Target, a lysozyme from Pseudomonadota: MSESIRIATPLTKLSEGLRLRSYVCPAGKLTIGYGHTGYDVTPGLTITQERADALLEADLAKALAGVRKYVHVPLTAQQEAALVDFVFNLGAERLRTSTLLRLLNSGNYASVSTQLPRWVYGEVNGKAKRLPGLIVRRRANVAMWETRS

Starting antibody Fv: VH: DVQLQESGPSLVKPSQTLSLTCSVTGDSITGGYGSWIRKFPGNRLEYMGYVLDEESIYYNPSLKSRISITRDTSKNQYYLDLNSVTTEDTATYYCANLYLEYWGQGTLVTVSA VL: DIVLTQSPATLSVTPGNSVSLSCRASQSIYIFLHWYQQKSHESPRLLIKYASNLESGIPSRFRGRGRGTRFRLSINSVETEDFGMYFCQQSQNLPFTFGGGTKLEIK

This is the structural model for those sequences.
Amino acid sequence: MSESIRIATPLTKLSEGLRLRSYVCPAGKLTIGYGHTGYDVTPGLTITQERADALLEADLAKALAGVRKYVHVPLTAQQEAALVDFVFNLGAERLRTSTLLRLLNSGNYASVSTQLPRWVYGEVNGKAKRLPGLIVRRRANVAMWETRS
Amino acid sequence: DVQLQESGPSLVKPSQTLSLTCSVTGDSITGGYGSWIRKFPGNRLEYMGYVLDEESIYYNPSLKSRISITRDTSKNQYYLDLNSVTTEDTATYYCANLYLEYWGQGTLVTVSA
Amino acid sequence: DIVLTQSPATLSVTPGNSVSLSCRASQSIYIFLHWYQQKSHESPRLLIKYASNLESGIPSRFRGRGRGTRFRLSINSVETEDFGMYFCQQSQNLPFTFGGGTKLEIK
């Protein structure tokens, strides 16, 4: 397990919450565990805590792969962890097309702290709306990005 | 500025249900988390749990059979119910956001016959 | 549950002197340790997140450090408004847990 996944795990667990029985998320996807989606999630599915943890580890590994695919500059473990949580929450495509990524890849590390707070919108009744949970999550991502080792 | 304020009875009898309200002003609670924390006499703090929505709720296992945390987005409020209280549940009760960055003022609840 | 042990329980200091408060975790919590101040009849106030990140609006005389199981909060040149209770809190695992507190009082 990479250090950045170890650092990201408590943040992602807290921000996603835990459900041991499948449900339909606001985006219309069957979801279980710590925000896990996929064809392996069926209506009425229940899982153990241990299975939820395993799914989370695998999903964080996918997020990390996305971060490493698109970020071409060196990152500390804490910086990488912040982006792992970002990609876990919003997807690698959102990172790929972002002004955040363009500025970071040009060597502008400081800009990440100003770009992360922009990512606070979710869909409520078909409309984009600033969500308090995302505002708080982005603040945690910024704090982690700015953590000195 | 987001502000949280706890309200409810200051005295509850043993075996009854302690019920508290957290009123939030300055932002909507939709898509946000509400946490409950209590501080016992002697300065011991205990995290009680959180609610995001009806599908995403956490309860401290020490309270699991007795606790319920809910919300009403139309009133912009969170709620705490603690069943079957004893004098050991006497504490100051706080609501806070998920990362405990800002807290309400706290409300003292005394459990006494 | 992760146990946090704070020491000392009480710390008496003359304003202008510096102090260091200790928090020890029963298992590794990496950097997921946060510090709060609570004065009489007030709610807790967040000082430091993630072991070392100073919260906005908190004076720079506060400094946190540590990783793993051992953490310290330092206050350089204590001011009269700094007296009160200090708590550490971990967010590595749910439930979040708190230390027993250190009372900072005037000598």
């Amino acid at each position: 397990m990479s250090e950045s996944i170890r650092i990201a795990t408590p943040l992602t667990k807290l921000s996603e919450g835990l459900r041991l029985r499948s449900y339909v998320c606001p985006a219309g996807k069957l979801t279980i565990g710590y925000g896990h989606t996929g064809y392996d999630v069926t209506p009425g599915l229940t899982i153990t805590q241990e299975r939820a943890d395993a799914l989370l580890e695998a999903d964080l590994a996918k997020a990390l792969a996305g971060v490493r695919k698109y970020v071409h500059v060196p990152l500390t473990a804490q910086q990488e962890a912040a982006l792992v949580d970002f990609v876990f929450n919003l997807g690698a495509e959102r990172l790929r097309t972002s002004t955040l990524l363009r500025l970071l890849n040009s060597g502008n590390y400081a800009s990440v702290s100003t770009q992360l707070p922009r990512w606070v919108y979710g869909e409520v009744n078909g409309k984009a709306k600033r969500l308090p949970g995302l505002i708080v999550r982005r603040r945690a991502n910024v704090a982690m990005w700015e953590t000195r080792s | 500025d987001v502000q949280l304020q706890e309200s409810g009875p200051s005295l509850v009898k043993p075996s009854q249900t302690l019920s508290l309200t957290c009123s939030v002003t300055g932002d909507s609670i939709t898509g946000g988390y509400g946490s409950w924390i209590r501080k016992f006499p002697g300065n011991r703090l205990e995290y009680m749990g959180y609610v995001l929505d009806e599908e995403s709720i956490y309860y401290n296992p020490s309270l699991k059979s007795r606790i319920s945390i809910t919300r009403d987005t139309s009133k912009n409020q969170y709620y705490l119910d603690l069943n079957s209280v004893t004098t050991e549940d006497t504490a100051t009760y706080y609501c806070a956001n998920l990362y405990l960055e800002y807290w309400g003022q706290g409300t003292l609840v005394t459990v006494s016959a | 549950d992760i146990v946090l042990t704070q020491s000392p329980a009480t710390l008496s200091v003359t304003p202008g002197n510096s102090v260091s408060l200790s928090c020890r975790a029963s298992q590794s919590i990496y950097i997921f340790l946060h510090w709060y101040q609570q004065k009489s009849h007030e709610s807790p106030r967040l000082l430091i997140k993630y072991a070392s990140n100073l919260e906005s609006g908190i004076p720079s005389r506060f400094r946190g450090r540590g990783r793993g199981t051992r953490f310290r909060l330092s206050i350089n040149s204590v001011e009269t408004e700094d007296f009160g209770m200090y708590f550490c809190q971990q967010s590595q695992n749910l439930p979040f847990t708190f230390g027993g507190g250190t009372k900072l009082e005037i000598k």

The site is mostly helical. It offers hydrophobic side chains, including Ile7, Pro10, Leu11, Leu14, Val136 and Met144, alongside polar Ser15 and charged Glu3, Arg19 and Arg139. Target residues have no prefix; H: and L: mark the antibody's heavy and light chains, each numbered sequentially.

Each candidate is built on, and compared with, the best design so far, called the baseline. All structures and binding effects here are computed, and would need testing by experiment.

Q: Does binding survive H:Ser28Val + H:Gly32Gln intact?

A: No, it is predicted to weaken sharply. In CDR-H1, H:Ser28 only grazes Pro132, and H:Gly32 grazes Pro132 and Gly133. The candidate has no reliable bound structure. Glutamine may crowd the space beside Gly133, but the two substitutions cannot be judged separately.

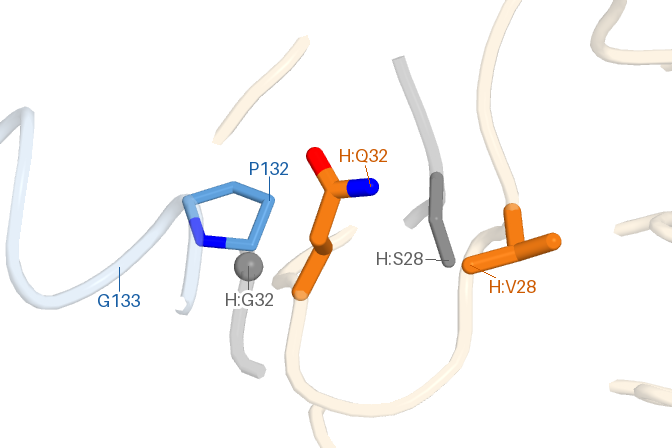
H:Ser28Val + H:Gly32Gln near Pro132 and Gly133, with old side chains gray, new ones orange and target residues blue. Here and below, any dashes link polar atoms that lie close in one sampled model; the discussion ignores those that don't recur across predictions.

Q: True or false: the L:Tyr30Lys + L:Ile31Tyr candidate binds less tightly than the baseline.

A: True, predicted binding is far weaker, with no clear placement on the target. In CDR-L1, L:Tyr30 rests against Arg6, while L:Ile31 skims Ile7, Gln78 and Thr147. Lysine could repel Arg6, or the new tyrosine could be too bulky.

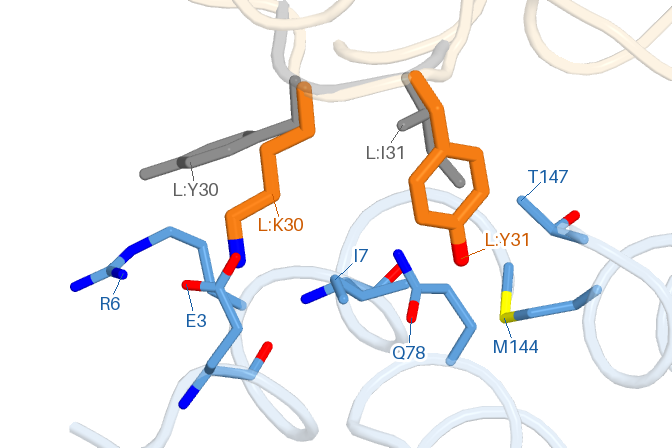
L:Tyr30Lys + L:Ile31Tyr laid onto the baseline pose, near Arg6, Ile7 and Thr147.

Q: Does H:Gly32Lys compromise recognition of the target?

A: Yes, modelled recognition suffers badly. The glycine makes little contact, yet replacing it alone leaves the binding position uncertain. Its value may lie in its small size or backbone flexibility.

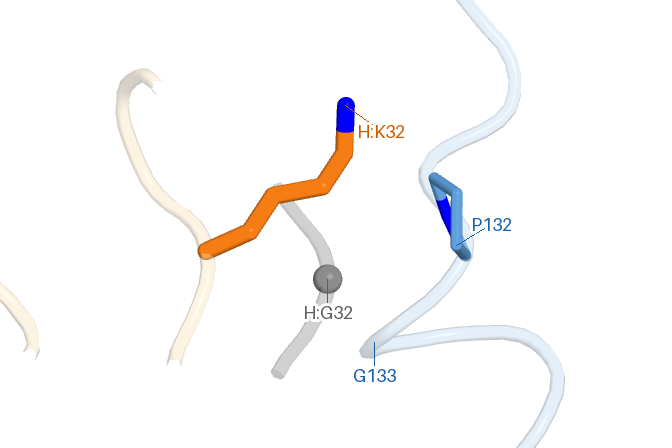
H:Gly32Lys beside Pro132 and Gly133.

Q: Does binding survive L:Phe32Tyr intact?

A: Yes, and it is predicted to improve, making this the baseline. The CDR-L1 phenylalanine lies against Ile7, Pro10 and Met144. Tyrosine keeps those contacts, adds Leu11 and hydrogen-bonds to the Ile7 backbone, so its hydroxyl seems to find a polar partner within a hydrophobic patch. Nearby, L:Tyr50 gains packing against Ala140, and L:Asn53 against Ala143.

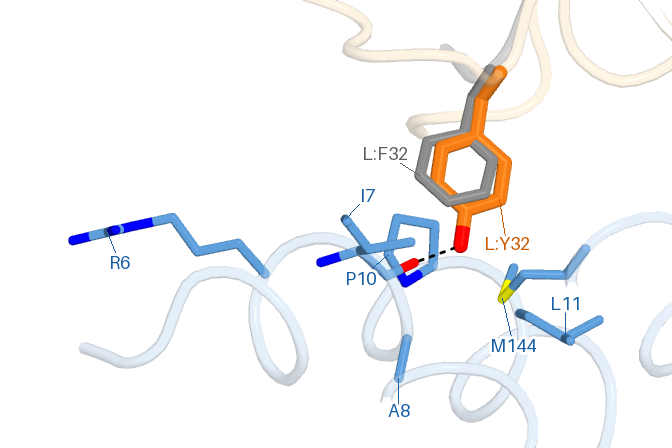
L:Phe32Tyr among Ile7, Pro10, Leu11 and Met144.

Q: True or false: the H:Tyr99Trp candidate binds less tightly than the baseline.

A: True, computed binding falls steeply. This CDR-H3 tyrosine nestles against Leu11, Leu14 and Val136 and hydrogen-bonds to Ser15. No dependable complex emerges with tryptophan, whose double ring is probably too large here.

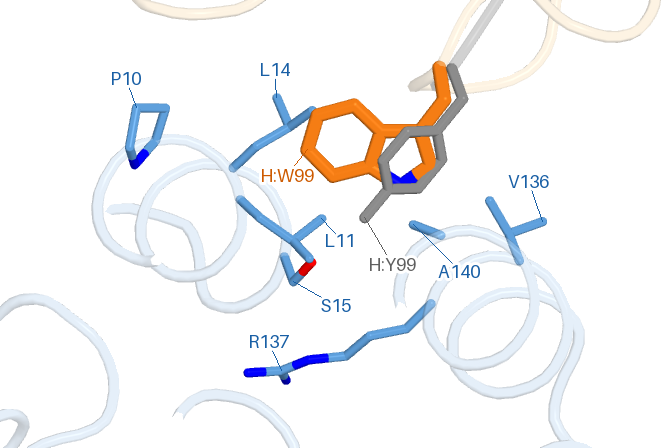
H:Tyr99Trp laid onto the baseline pose, near Leu11, Leu14, Ser15 and Val136.

Q: Does L:Tyr32Phe + L:Glu55Gly compromise recognition?

A: Yes, predicted recognition is severely compromised, and the new contacts are uncertain. The pair removes both the hydroxyl that bonds to Ile7 and a CDR-L2 salt bridge to Arg139. Either loss could contribute.

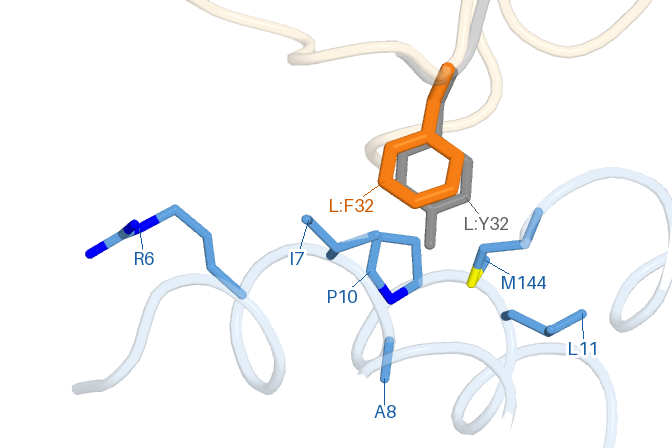
L:Tyr32Phe near Ile7, Pro10 and Met144.

Q: Does binding survive H:Gly32Ile + H:Tyr50Glu intact?

A: No, it is expected to weaken greatly, with no convincing bound arrangement. H:Gly32 merely brushes Gly133, as H:Tyr50 in CDR-H2 does Gly17 and Leu18, so contacts explain little. A need for glycine would fit, though the added charge may also matter.

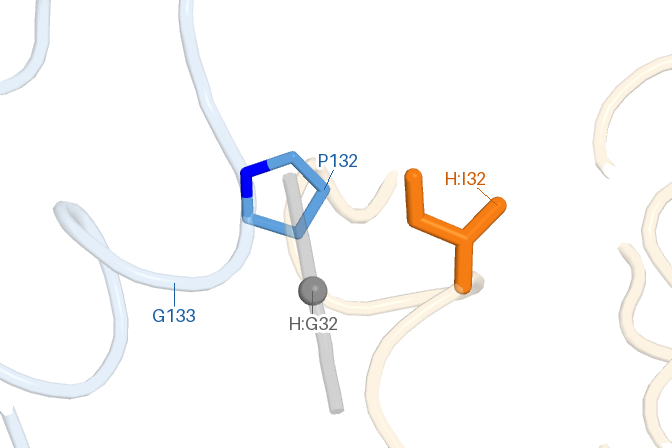
H:Gly32Ile laid onto the baseline pose, beside Pro132 and Gly133.

Q: True or false: the H:Leu98Phe candidate binds less tightly than the baseline.

A: True, by a wide predicted margin. H:Leu98 in CDR-H3 meets Leu14, whereas the candidate cannot be placed reliably. Both side chains are hydrophobic, which suggests that the ring's size or shape is the obstacle.

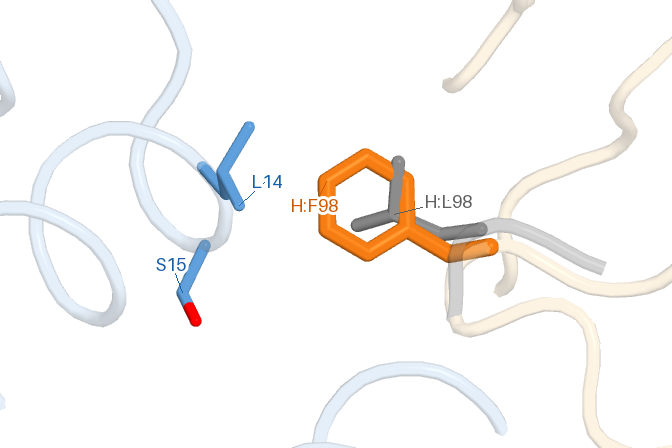
H:Leu98Phe beside Leu14 and Ser15.

Q: Does H:Tyr99Leu + L:Tyr32Arg compromise recognition?

A: Yes, computed recognition is far poorer, and the bound structure is uncertain. Both rings that contact Leu11 disappear, along with their hydrogen-bonding hydroxyls. Leucine may underfill its space, and arginine's charge probably suits Ile7, Pro10 and Met144 poorly.

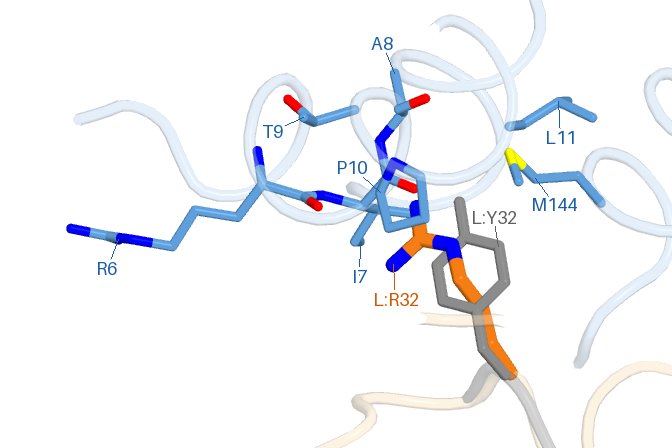
L:Tyr32Arg laid onto the baseline pose, near Ile7, Pro10 and Met144.

Q: Does binding survive H:Tyr99Phe + L:Tyr32Phe intact?

A: No, modelled binding drops heavily, leaving no trustworthy complex. The rings remain, but the hydroxyls that bond to Ser15 and the Ile7 backbone are gone. This pair cannot show whether they matter equally.

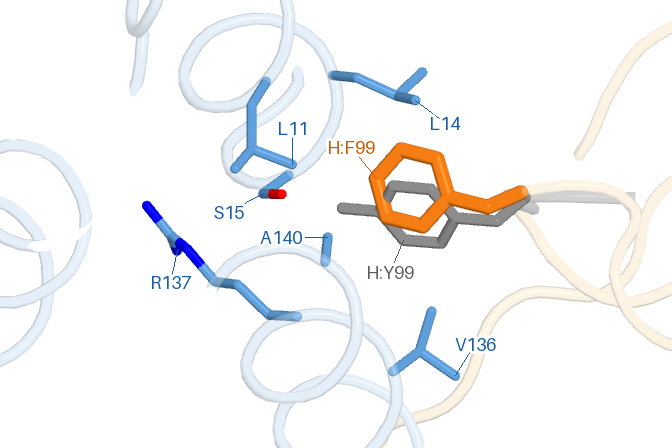
H:Tyr99Phe near Leu14, Ser15 and Val136.

Q: True or false: the H:Tyr33Phe + L:Tyr32Leu candidate binds less tightly than the baseline.

A: True, it is predicted to bind much less tightly, with no clear orientation. Phenylalanine cannot make the bond from H:Tyr33 in CDR-H1 to the Ser15 backbone, and leucine lacks both the ring and the hydroxyl of L:Tyr32. The damage may come from either position.

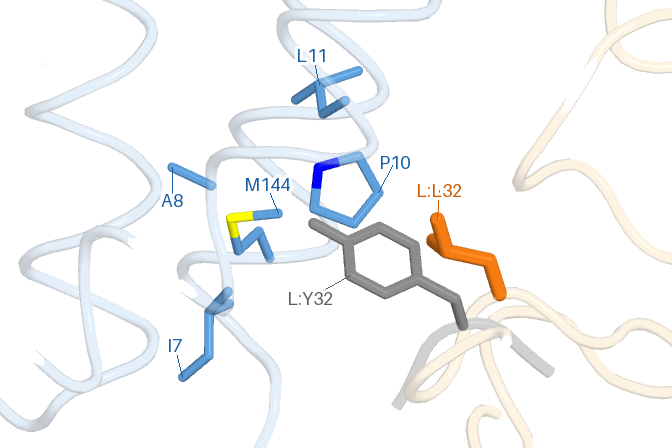
L:Tyr32Leu among Ile7, Pro10, Leu11 and Met144.

Q: Does H:Glu54Asp compromise recognition?

A: No, predicted recognition improves, and the substitution joins the baseline. The CDR-H2 glutamate has no steady target contact. Aspartate hydrogen-bonds to Tyr23 and, through its own backbone, to Arg19, although H:Asp53 loses a salt bridge to Arg19. With charge unchanged, the shorter side chain may let the loop settle more favorably.

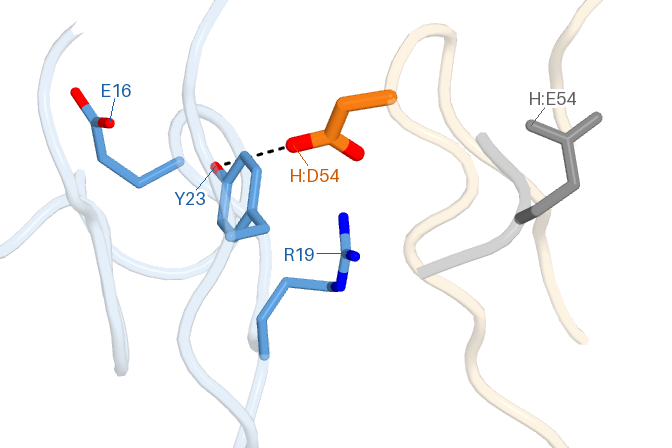
H:Glu54Asp near Glu16, Arg19 and Tyr23, with the previous binder laid onto the new pose.

Q: Does binding survive H:Ser56Asn + L:Asn53Val intact?

A: Yes, and computed binding improves, so both are carried forward. H:Ser56 in CDR-H2 only skirts the target loop from Gly17 to Arg19. Asparagine lies against Gly17 and Leu18 and hydrogen-bonds to the Glu16 and Leu18 backbones, a natural role for an amide.

In CDR-L2, valine gives up the hydrogen bond from L:Asn53 to the Ala143 backbone but extends its packing from Ala143 to Glu146 and Thr147. Elsewhere, gains include a bond from L:Ser52 to the Arg148 backbone, while H:Asp54 loses both hydrogen bonds. Neither substitution can take sole credit.

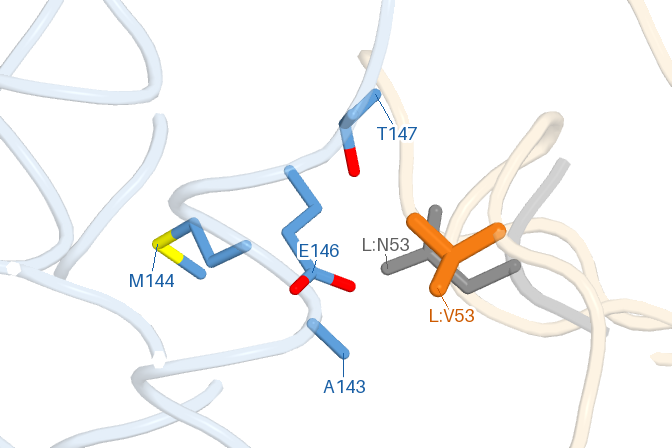
L:Asn53Val beside Ala143, Glu146 and Thr147.

Q: True or false: the candidate with L:Tyr32Phe alone binds less tightly than the baseline.

A: True, predicted binding is weaker, so tyrosine stays. Phenylalanine still meets Ile7, Pro10 and Met144, but loses the Leu11 packing and the bonds that tyrosine now makes to the Ile7 and Leu11 backbones. L:Ile31 also loses its packing against Ile7. This comparison isolates the value of the hydroxyl.

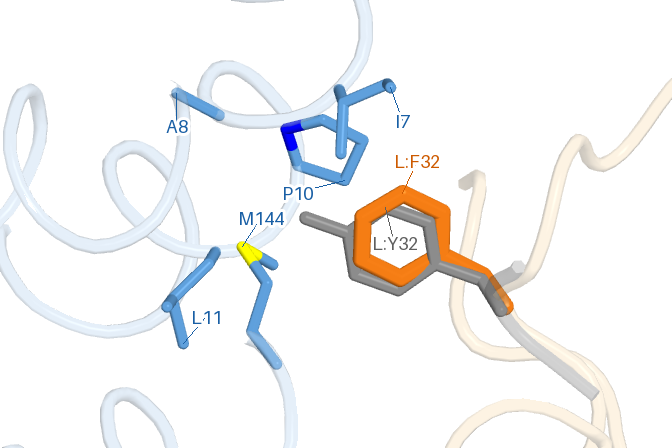
L:Tyr32Phe beside Ile7, Pro10, Leu11 and Met144.

Q: Does H:Tyr99Phe + L:Gln92Tyr compromise recognition?

A: No, modelled recognition improves, and both are kept. H:Phe99 gives up the Ser15 bond but retains Leu14 and Val136 and picks up Leu11. In CDR-L3, tyrosine rests against Pro10, which glutamine hardly reaches; aromatic rings often pair well with proline. Framework residues L:Gly66 and L:Arg67 gain hydrogen bonds to Ser149, while H:Asn56 loses its Gly17 packing and Leu18 bond. The H:Tyr99 hydroxyl appears dispensable here, though its removal is not necessarily what helps.

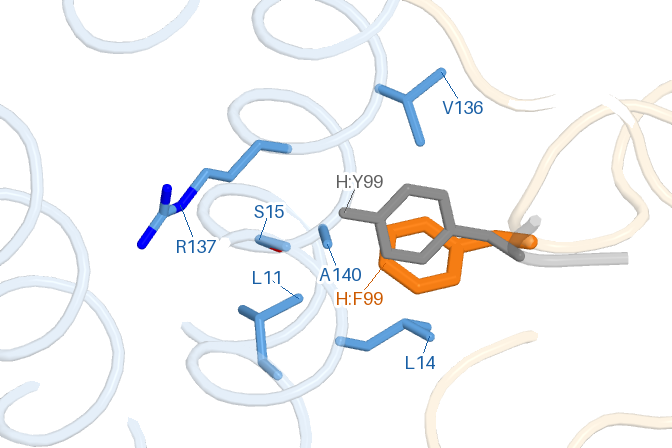
H:Tyr99Phe among Leu11, Leu14, Ser15 and Val136.

This last candidate is the best overall, with a confidently modelled interface and far better predicted binding than the start. It carries H:Glu54Asp + H:Ser56Asn + H:Tyr99Phe + L:Phe32Tyr + L:Asn53Val + L:Gln92Tyr.

Final design: VH: DVQLQESGPSLVKPSQTLSLTCSVTGDSITGGYGSWIRKFPGNRLEYMGYVLDDENIYYNPSLKSRISITRDTSKNQYYLDLNSVTTEDTATYYCANLFLEYWGQGTLVTVSA VL: DIVLTQSPATLSVTPGNSVSLSCRASQSIYIYLHWYQQKSHESPRLLIKYASVLESGIPSRFRGRGRGTRFRLSINSVETEDFGMYFCQQSYNLPFTFGGGTKLEIK

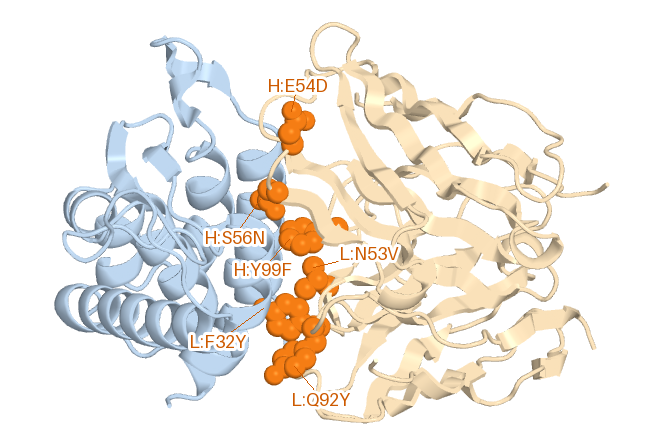
The final complex, with the target pale blue, the binder pale orange and side chains that differ from the start as orange spheres.

Against this target, the predictions favor closely fitted hydrophobic side chains on the helices: H:Leu98 against Leu14, and phenylalanine or tyrosine at H:99 against Leu11, Leu14 and Val136. The clearest preference is L:Tyr32, which combines ring packing with hydrogen bonds to the target's backbone.

Around this core they favor the shorter acid at H:54, although it has no notable contact in the final complex. An amide at H:56, valine at L:53 and an aromatic ring at L:92 are supported only as members of pairs. The favored interface also has H:Tyr33 bonded to the Leu14 and Ser15 backbones, and salt bridges from H:Asp53 to Arg19, H:Glu101 to Arg139 and L:Arg67 to Glu3.

The predictions argue against replacing H:Gly32, enlarging H:98 or H:99, and removing the L:Tyr32 hydroxyl. On the less direct evidence of paired substitutions, they also discourage positive charge at L:30 or L:32 and losing the acid at L:55.